The nanobody in this story covers a patch of a STAS/SEC14 domain-containing protein from a BD1-7 clade bacterium. The patch centres on the exposed edge and face of a beta sheet, where aromatic and charged side chains mix, bordered by loops and helices. Structures and outcomes here are all computed, with no laboratory measurement behind them.

Target: MPVLFDWESEKILRVRYYDIISGDDAVDASLRMSSDPRFDDLRGGIIDTIDISENIADITHIEKLVAISRVMSKSNPRIRNAIVLNEDETTGALAALYTFLGNELVWDVEMFHTMTDARSWVMDH

Starting nanobody: QVKLEESGGGLVQAGGSLRLSCAASGSTLSLLEMGWFRQAPGKEREFVADIRVRKKRTYYADSVKGRFTIYRDNYKNTVYLQMNSLKPEDTAVYYCNAAVPGEEYSYWGQGTQVTVSS

Predicted complex (target, then binder):
């Protein structure tokens, strides 16, 4: 599965997607994050899509992700999630759709073009 | 499987320079990224700089931009962090980090101490 987790600190998790990503990969990553015993202390998520070469997820997968996020946000409402975009138009469109469909989540979700801006934003409470 | 070995830390006066090295080794080593984080006493570990191997791009924390330079040896799986114009607030343990495709988590070095005296 082309998803790599990086616990950069006790409060910051970077979820790195790379190569060919299916929607099931993203769903599995979300479930893996929610079941980690460190989840309760997590405050910043960085969704790193820079190294994706192809994204084959569809709208159905995004709807699943929003539903999972709704449950996770009730369990830990104190997370900011930054989505770092790449040049792939499909990944950008799916990220925008997630952000739109999830606008009622208690989590702050924002999209960024650079890791620098994303890191600054997740660390700024 | 992957081992990260840091070196180059030490004690230096403010305004001085140091160069950190991190060598990555393993039986089949392919990299997405190598980089540096640091942790000062009582603080969270924070990002310093990295190199994205596939994109051939470098990124820096705002606090070190213009003072630190990360670069990679094209013939070895080694990254360097050139630290110039060092300040007391740069005092920390510096950790190397490597992201390897197919792994569940990134790899961390054991850290090297950098102490900047005024």
């Amino acid at each position: 599965m082309p998803v790599l987790f990086d616990w950069e600190s006790e409060k910051i998790l970077r979820v790195r997607y790379y190569d060919i990503i299916s929607g099931d990969d993203a769903v599995d990553a979300s479930l893996r994050m929610s079941s980690d015993p460190r989840f309760d202390d997590l405050r910043g998520g960085i969704i790193d899509t820079i190294d994706i070469s192809e994204n084959i997820a569809d709208i159905t997968h995004i709807e699943k992700l929003v539903a999972i996020s709704r449950v996770m946000s009730k369990s830990n409402p104190r997370i900011r999630n930054a989505i770092v975009l790449n040049e792939d138009e499909t990944t950008g469109a799916l990220a925008a759709l997630y952000t739109f469909l999830g606008n009622e989540l208690v989590w702050d979700v924002e999209m960024f073009h650079t890791m620098t801006d994303a890191r600054s934003w997740v660390m700024d409470h | 499987q992957v081992k990260l070995e840091e070196s180059g830390g030490g004690l230096v006066q403010a305004g001085g320079s140091l160069r950190l090295s991190c060598a990555a080794s393993g039986s089949t080593l392919s990299l997405l990224e190598m980089g540096w984080f640091r942790q000062a006493p009582g603080k969270e570990r924070e990002f310093v700089a990295d190199i994205r191997v596939r994109k051939k791009r470098t990124y820096y924390a705002d606090s070190v931009k213009g003072r630190f330079t990360i670069y990679r040896d094209n013939y070895k799986n080694t990254v360097y962090l050139q630290m110039n114009s060092l300040k007391p607030e740069d005092t920390a343990v510096y950790y190397c980090n490597a992201a390897v495709p197919g792994e569940e988590y990134s790899y961390w070095g054991q850290g090297t101490q950098v102490t900047v005296s005024s």

Residues are numbered sequentially along each chain, without an antibody numbering scheme. Every mutation is in the binder, and the starting nanobody is the first running best.

## Design 1: position 99

With alanine 99 to proline in place, the binder appears to match the running best in predicted affinity. Ala99, in CDR3, rests against the target's Leu4 and Arg16. Proline keeps Leu4 and trades Arg16 for Asp6, apparently an even exchange. Alanine stays.

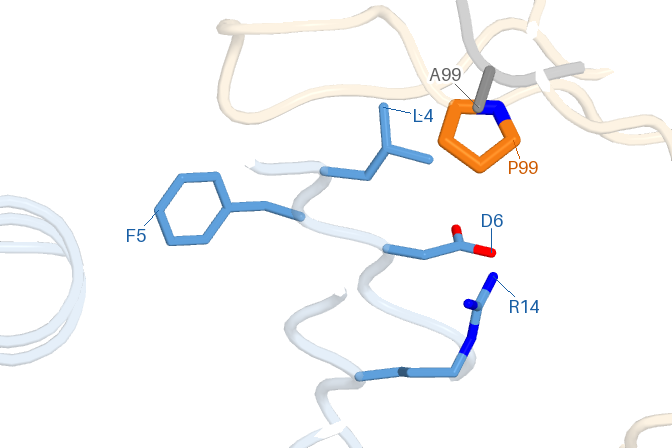
Alanine 99 to proline near target Leu4 and Asp6, with the old binder laid onto the new pose (old side chain gray, new orange, target residues blue). In every panel, a dashed line is a polar contact in that particular model; the description keeps to bonds found in a majority of the models.

## Design 2: positions 33 and 105

Glutamate 33 to threonine with tyrosine 105 to tryptophan yields a binder predicted to grip less firmly than the running best. Glu33, in CDR1, forms salt bridges with target Arg14 and Arg16, whereas threonine only hydrogen-bonds to Arg16. In CDR3, tryptophan lies against target Phe5 and Trp7 as tyrosine did. The lost charge is a plausible cause, though neither mutation is tested alone.

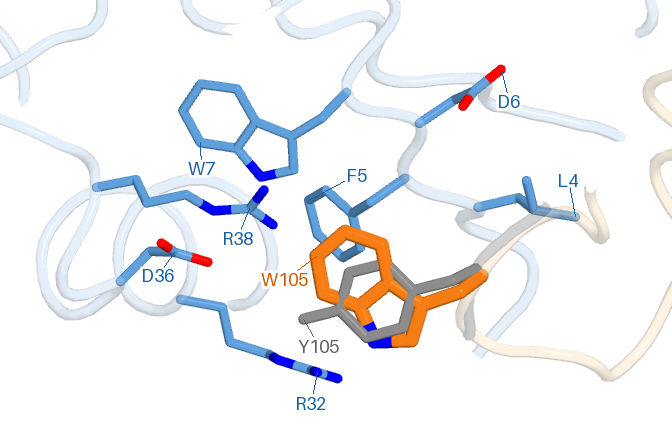
Tyrosine 105 to tryptophan beside target Phe5 and Trp7.

## Design 3: positions 33, 50 and 52

Against the running best, the variant combining glutamate 33 to aspartate, aspartate 50 to leucine and arginine 52 to glutamine loses heavily on predicted affinity. The original residues pair with target charges: Glu33 with Arg14 and Arg16, Asp50 with Arg14, and Arg52 with Asp48 and Asp51. The binder now shifts, and the replacements meet target Ala96, Thr99 and Phe100 instead. Removing charges in CDR2 may have unmoored it.

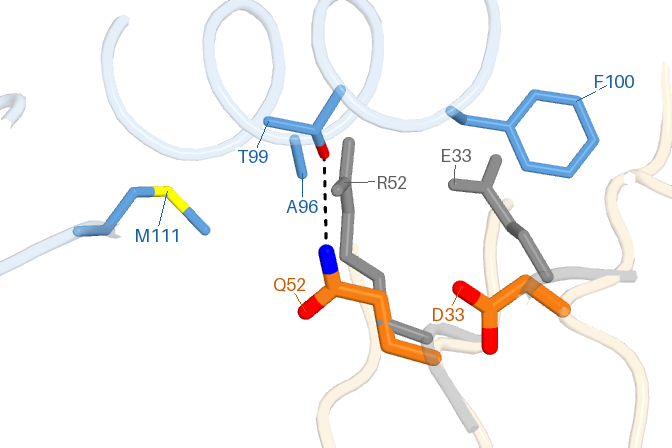
Arginine 52 to glutamine and glutamate 33 to aspartate near target Ala96, Thr99 and Phe100, with the old binder laid onto the new pose.

## Design 4: positions 52 and 106

Next come arginine 52 to methionine and serine 106 to aspartate. Predicted binding is greatly diminished, and no reliable pose emerges. Methionine cannot make Arg52's salt bridges. Ser106, in CDR3, hydrogen-bonds to target Asp6, so aspartate there would put acid against acid. Either could be responsible.

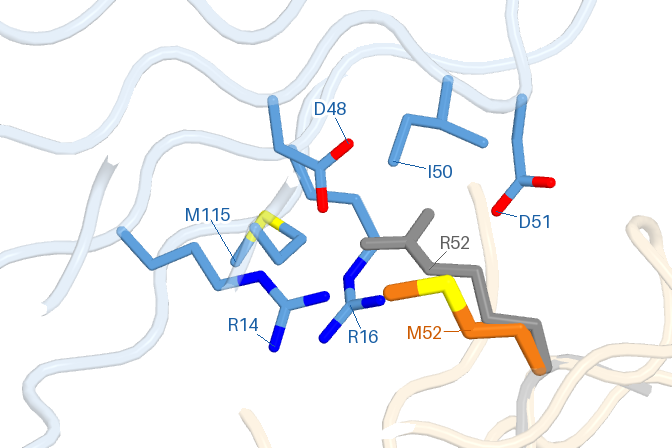
Arginine 52 to methionine near target Asp48, Ile50 and Asp51, with the variant laid onto the earlier design's pose.

## Design 5: positions 103 and 105

If the binder takes glutamate 103 to aspartate and tyrosine 105 to lysine, it is expected to bind less strongly. Position 103 only grazes the target with either acid. Lys105, however, gives up tyrosine's packing against target Phe5 and Trp7, and binder Ala99 loses its contacts too. A charged, flexible chain is probably a poor substitute for a ring on this aromatic patch.

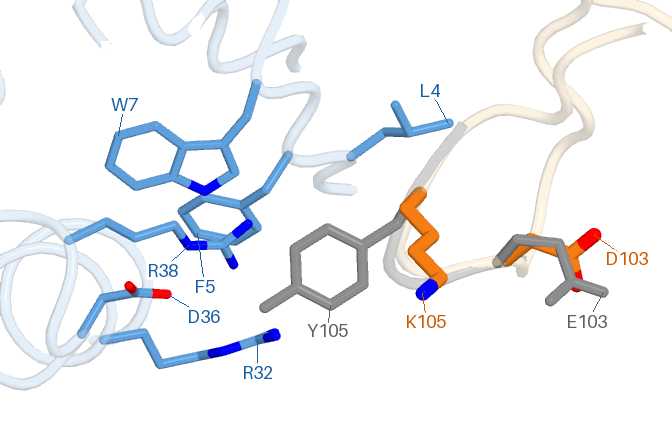
Tyrosine 105 to lysine and glutamate 103 to aspartate, with target Leu4, Phe5 and Trp7.

## Design 6: position 106

What serine 106 to arginine does to predicted binding is weaken it sharply. Arginine might seem a natural partner for target Asp6, but the complex no longer settles into a trustworthy pose. Ser106 sits close enough to form a backbone hydrogen bond with target Phe5, which likely leaves little room for a long side chain.

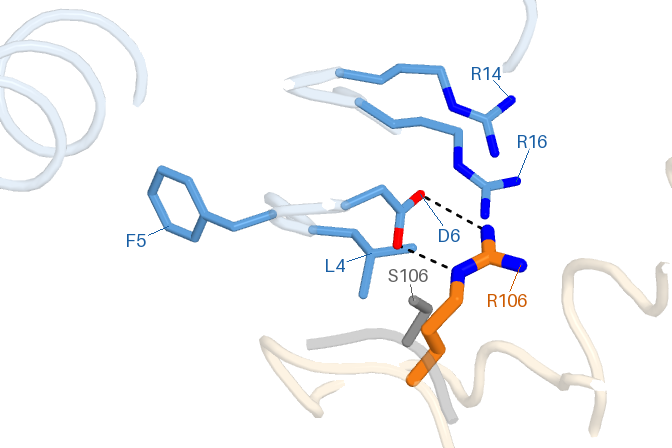
Serine 106 to arginine near target Phe5 and Asp6.

## Design 7: position 99

With alanine 99 to tryptophan in place, the modelled binder falls far short of the running best. There is no dependable pose to inspect. Since proline is tolerated, the space by target Leu4 and Arg16 seems to accept compact residues but not a large double ring.

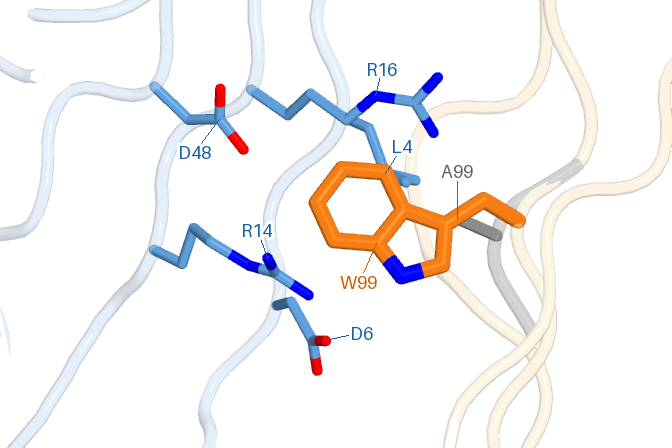
Alanine 99 to tryptophan near target Leu4, Asp6 and Arg16.

## Design 8: positions 54, 99 and 100

Arginine 54 to tyrosine, alanine 99 to tyrosine and valine 100 to glycine yield a binder predicted to grip much less firmly. Its placement is uncertain. Tyr99 may crowd the interface as tryptophan seems to. But Arg54's salt bridge to target Asp19 is also sacrificed, and glycine could loosen CDR3 where valine brushed target Leu4.

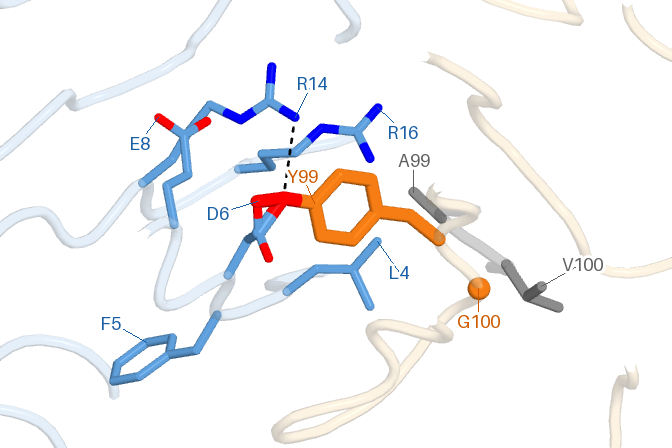
Alanine 99 to tyrosine and valine 100 to glycine near target Leu4, Asp6 and Arg16.

## Design 9: positions 57 and 104

The variant with arginine 57 to leucine and glutamate 104 to tyrosine roughly ties the running best on computed affinity. Neither residue at CDR2 position 57 holds a lasting contact. In CDR3, Tyr104 keeps the backbone bond to target Phe5 and leans on Arg32 instead of hydrogen-bonding to it. The starting nanobody remains the running best.

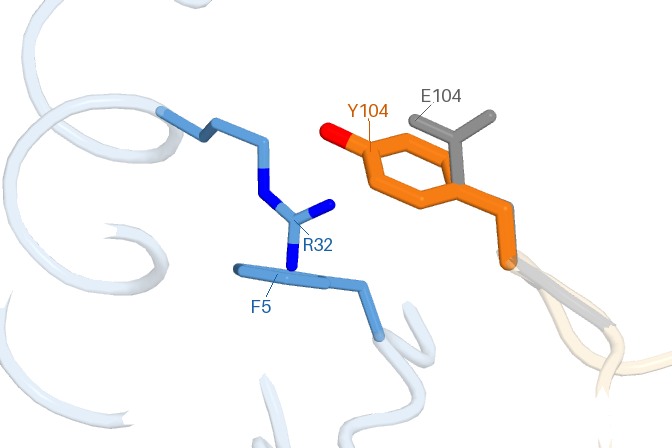
Glutamate 104 to tyrosine with target Phe5 and Arg32.

## Design 10: position 104

Here the mutation is glutamate 104 to arginine, and predicted binding is enhanced. Arginine preserves the backbone bonds to target Phe5 and Arg32 and adds packing against Arg32. Arginines can stack despite their like charges, but tyrosine packed here too, and binder Asp50 loses its salt bridge to target Arg14, so the contacts don't fully explain the gain. This becomes the running best.

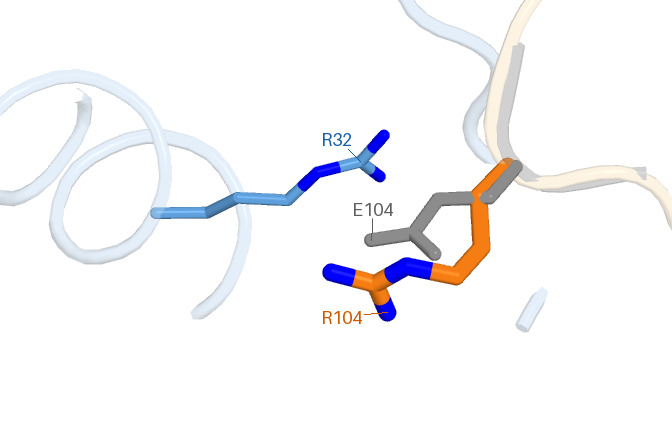
Glutamate 104 to arginine beside target Arg32.

## Design 11: positions 101 and 106

Given proline 101 to valine and serine 106 to alanine, the binder is expected to bind more strongly. Val101, in CDR3, sits against target Tyr18 as proline did. Ala106 retains the backbone bond to target Phe5 and still nestles against Asp6. Its hydroxyl is gone, but binder Asn97 and Trp108 now hydrogen-bond to Asp6, suggesting that small size matters more here than polarity. Both mutations carry forward, their separate contributions unknown.

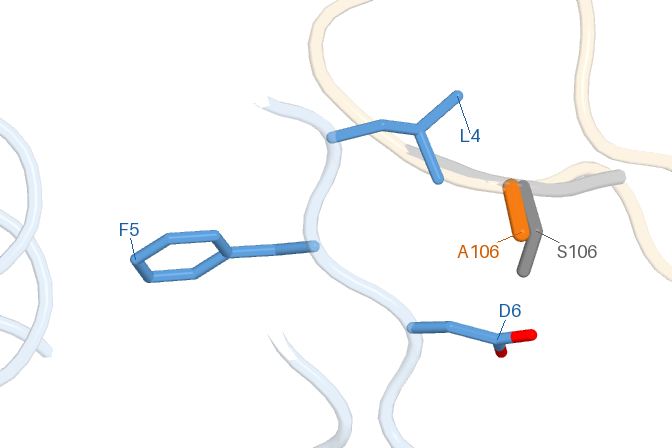
Serine 106 to alanine against target Phe5 and Asp6.

## Design 12: positions 33, 52 and 104

Together, glutamate 33 to aspartate, arginine 52 to tyrosine and arginine 104 to proline strengthen predicted binding. Asp33 maintains the salt bridges to target Arg14 and Arg16, and Pro104 maintains the backbone bonds.

The contacts change most at 52. Arginine paired with target Asp48 and Asp51 but sat near the positive Arg14 and Arg16. Tyrosine hydrogen-bonds to Arg14 and Asp48 and fits against Arg16, Asp48, Ile50 and Met115. A neutral, polar ring plausibly suits these mixed charges, though the credit cannot be separated. Binder Asp50 also gains a salt bridge to target Arg119. This design is the new running best.

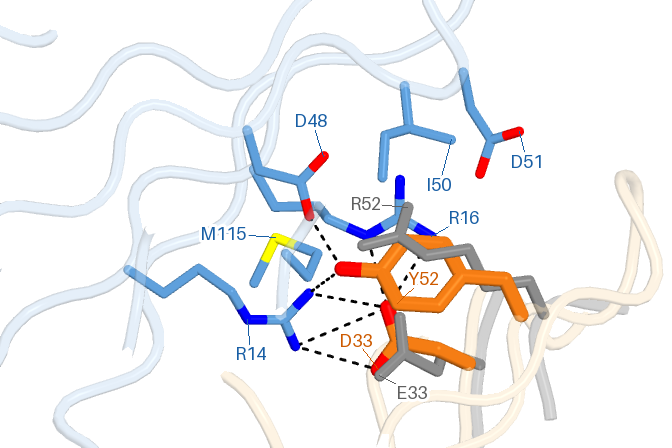
Arginine 52 to tyrosine and glutamate 33 to aspartate among target Arg14, Arg16, Asp48, Ile50 and Met115.

## Design 13: position 57

With arginine 57 to threonine in place, the binder appears about level with the running best in the models. Arg57 by now reaches target Glu87, and threonine loses that salt bridge without a steady replacement. The pairing seems to add little. Arginine is kept.

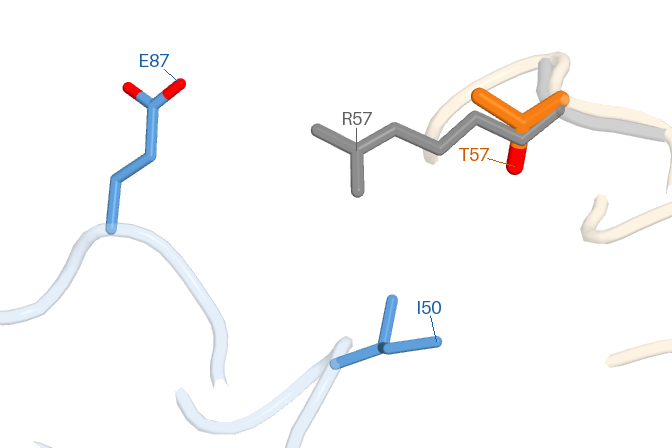
Arginine 57 to threonine near target Ile50 and Glu87.

## Design 14: positions 33, 55 and 101

Aspartate 33 to glutamate, lysine 55 to serine and valine 101 to alanine yield a weaker predicted grip. Glu33 still pairs with target Arg14 and Arg16, and Ala101 still touches Tyr18. However, Ser55 in CDR2 drops lysine's hydrogen bond to the backbone of target Ile50, and binder Leu32 loses its backbone bond to Arg16. Small losses may add up, and none of these mutations is kept.

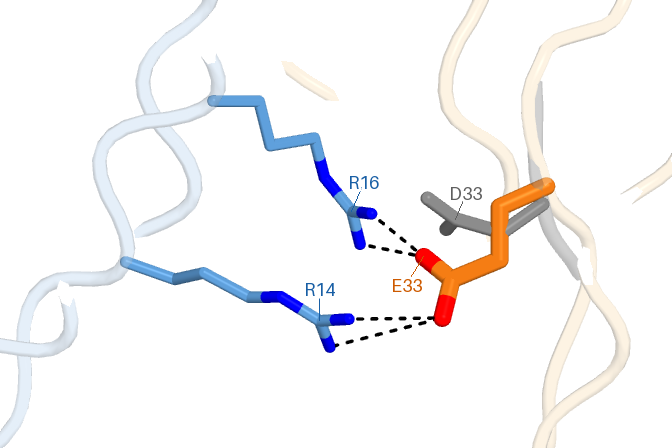
Aspartate 33 to glutamate facing target Arg14 and Arg16.

## Design 15: position 105

The tyrosine 105 to phenylalanine variant about ties the running best on predicted affinity. The ring stays against target Phe5 but loses Trp7, so the hydroxyl looks dispensable. Tyrosine is retained.

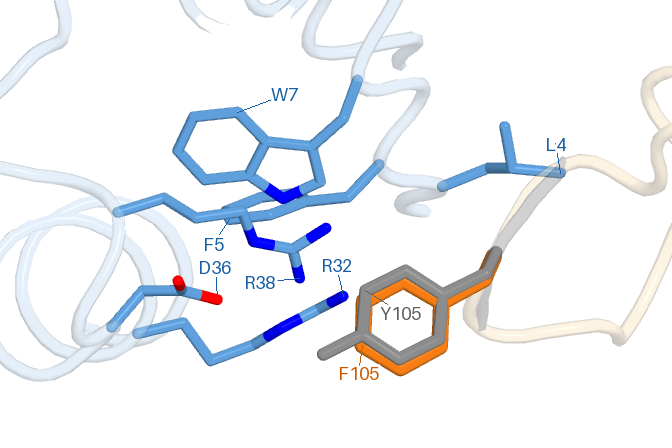
Tyrosine 105 to phenylalanine beside target Phe5 and Trp7.

## Design 16: positions 52, 101 and 106

This design combines tyrosine 52 to arginine, valine 101 to threonine and alanine 106 to proline. Predicted binding is diminished. Arg52 regains its salt bridges to target Asp48 and Asp51, but sits near the like-charged Arg14 and gives up tyrosine's packing on Arg16 and Met115. Thr101 still meets target Tyr18. Proline has no backbone NH to donate, and the bond from position 106 to target Phe5 disappears. The changes at 52 and 106 are both plausible causes.

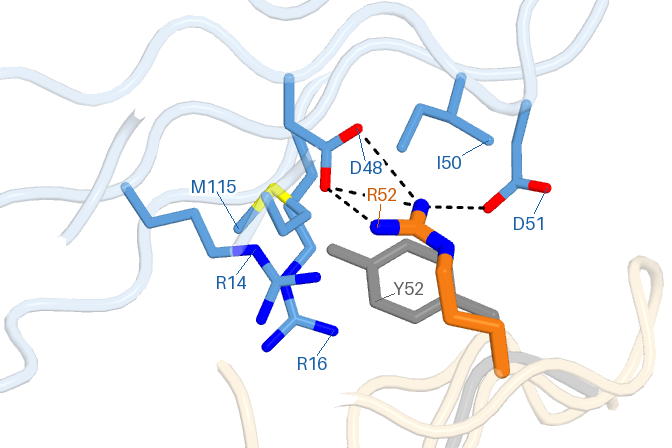
Tyrosine 52 to arginine among target Arg14, Asp48, Ile50 and Asp51.

## What this target wants

The overall best is design 12, which has a confidently modelled interface and is predicted to bind far better than the start. It carries Asp33, Tyr52, Val101, Pro104 and Ala106.

Final nanobody: QVKLEESGGGLVQAGGSLRLSCAASGSTLSLLDMGWFRQAPGKEREFVADIYVRKKRTYYADSVKGRFTIYRDNYKNTVYLQMNSLKPEDTAVYYCNAAVVGEPYAYWGQGTQVTVSS

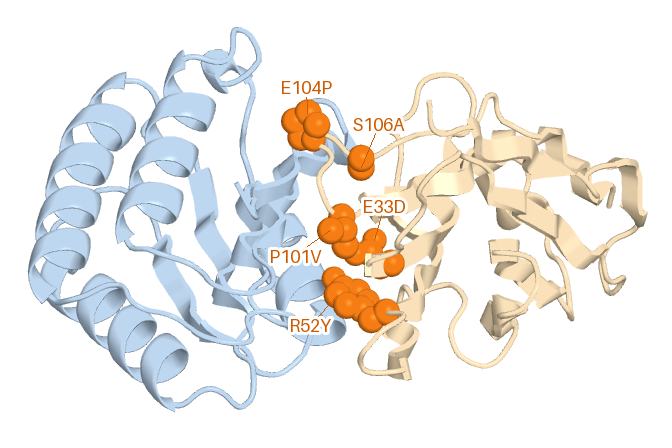
The whole final complex, with the target pale blue, the binder pale orange and side chains that differ from the start as orange spheres.

The predictions favor a CDR3 that runs along the target's edge strand, with the backbones of binder positions 104 and 106 bonded to target Phe5. The side chain at 104 can vary widely, while 99 and 106 do best small. An aromatic ring at 105, tyrosine or phenylalanine, covers target Phe5, and valine at 101 suits target Tyr18.

Across the sheet, they favor an acid at binder position 33 facing target Arg14 and Arg16, and tyrosine at 52 between the target's charges and its Ile50 and Met115. Binder Asp50, Arg54 and Lys55 supply surrounding polar contacts, although their individual worth is untested.

The clearest things to avoid are bulky side chains at 99 and 106. On the less certain evidence of combined mutations, the predictions also discourage aspartate or proline at 106, lysine at 105, and removing the acid at 33.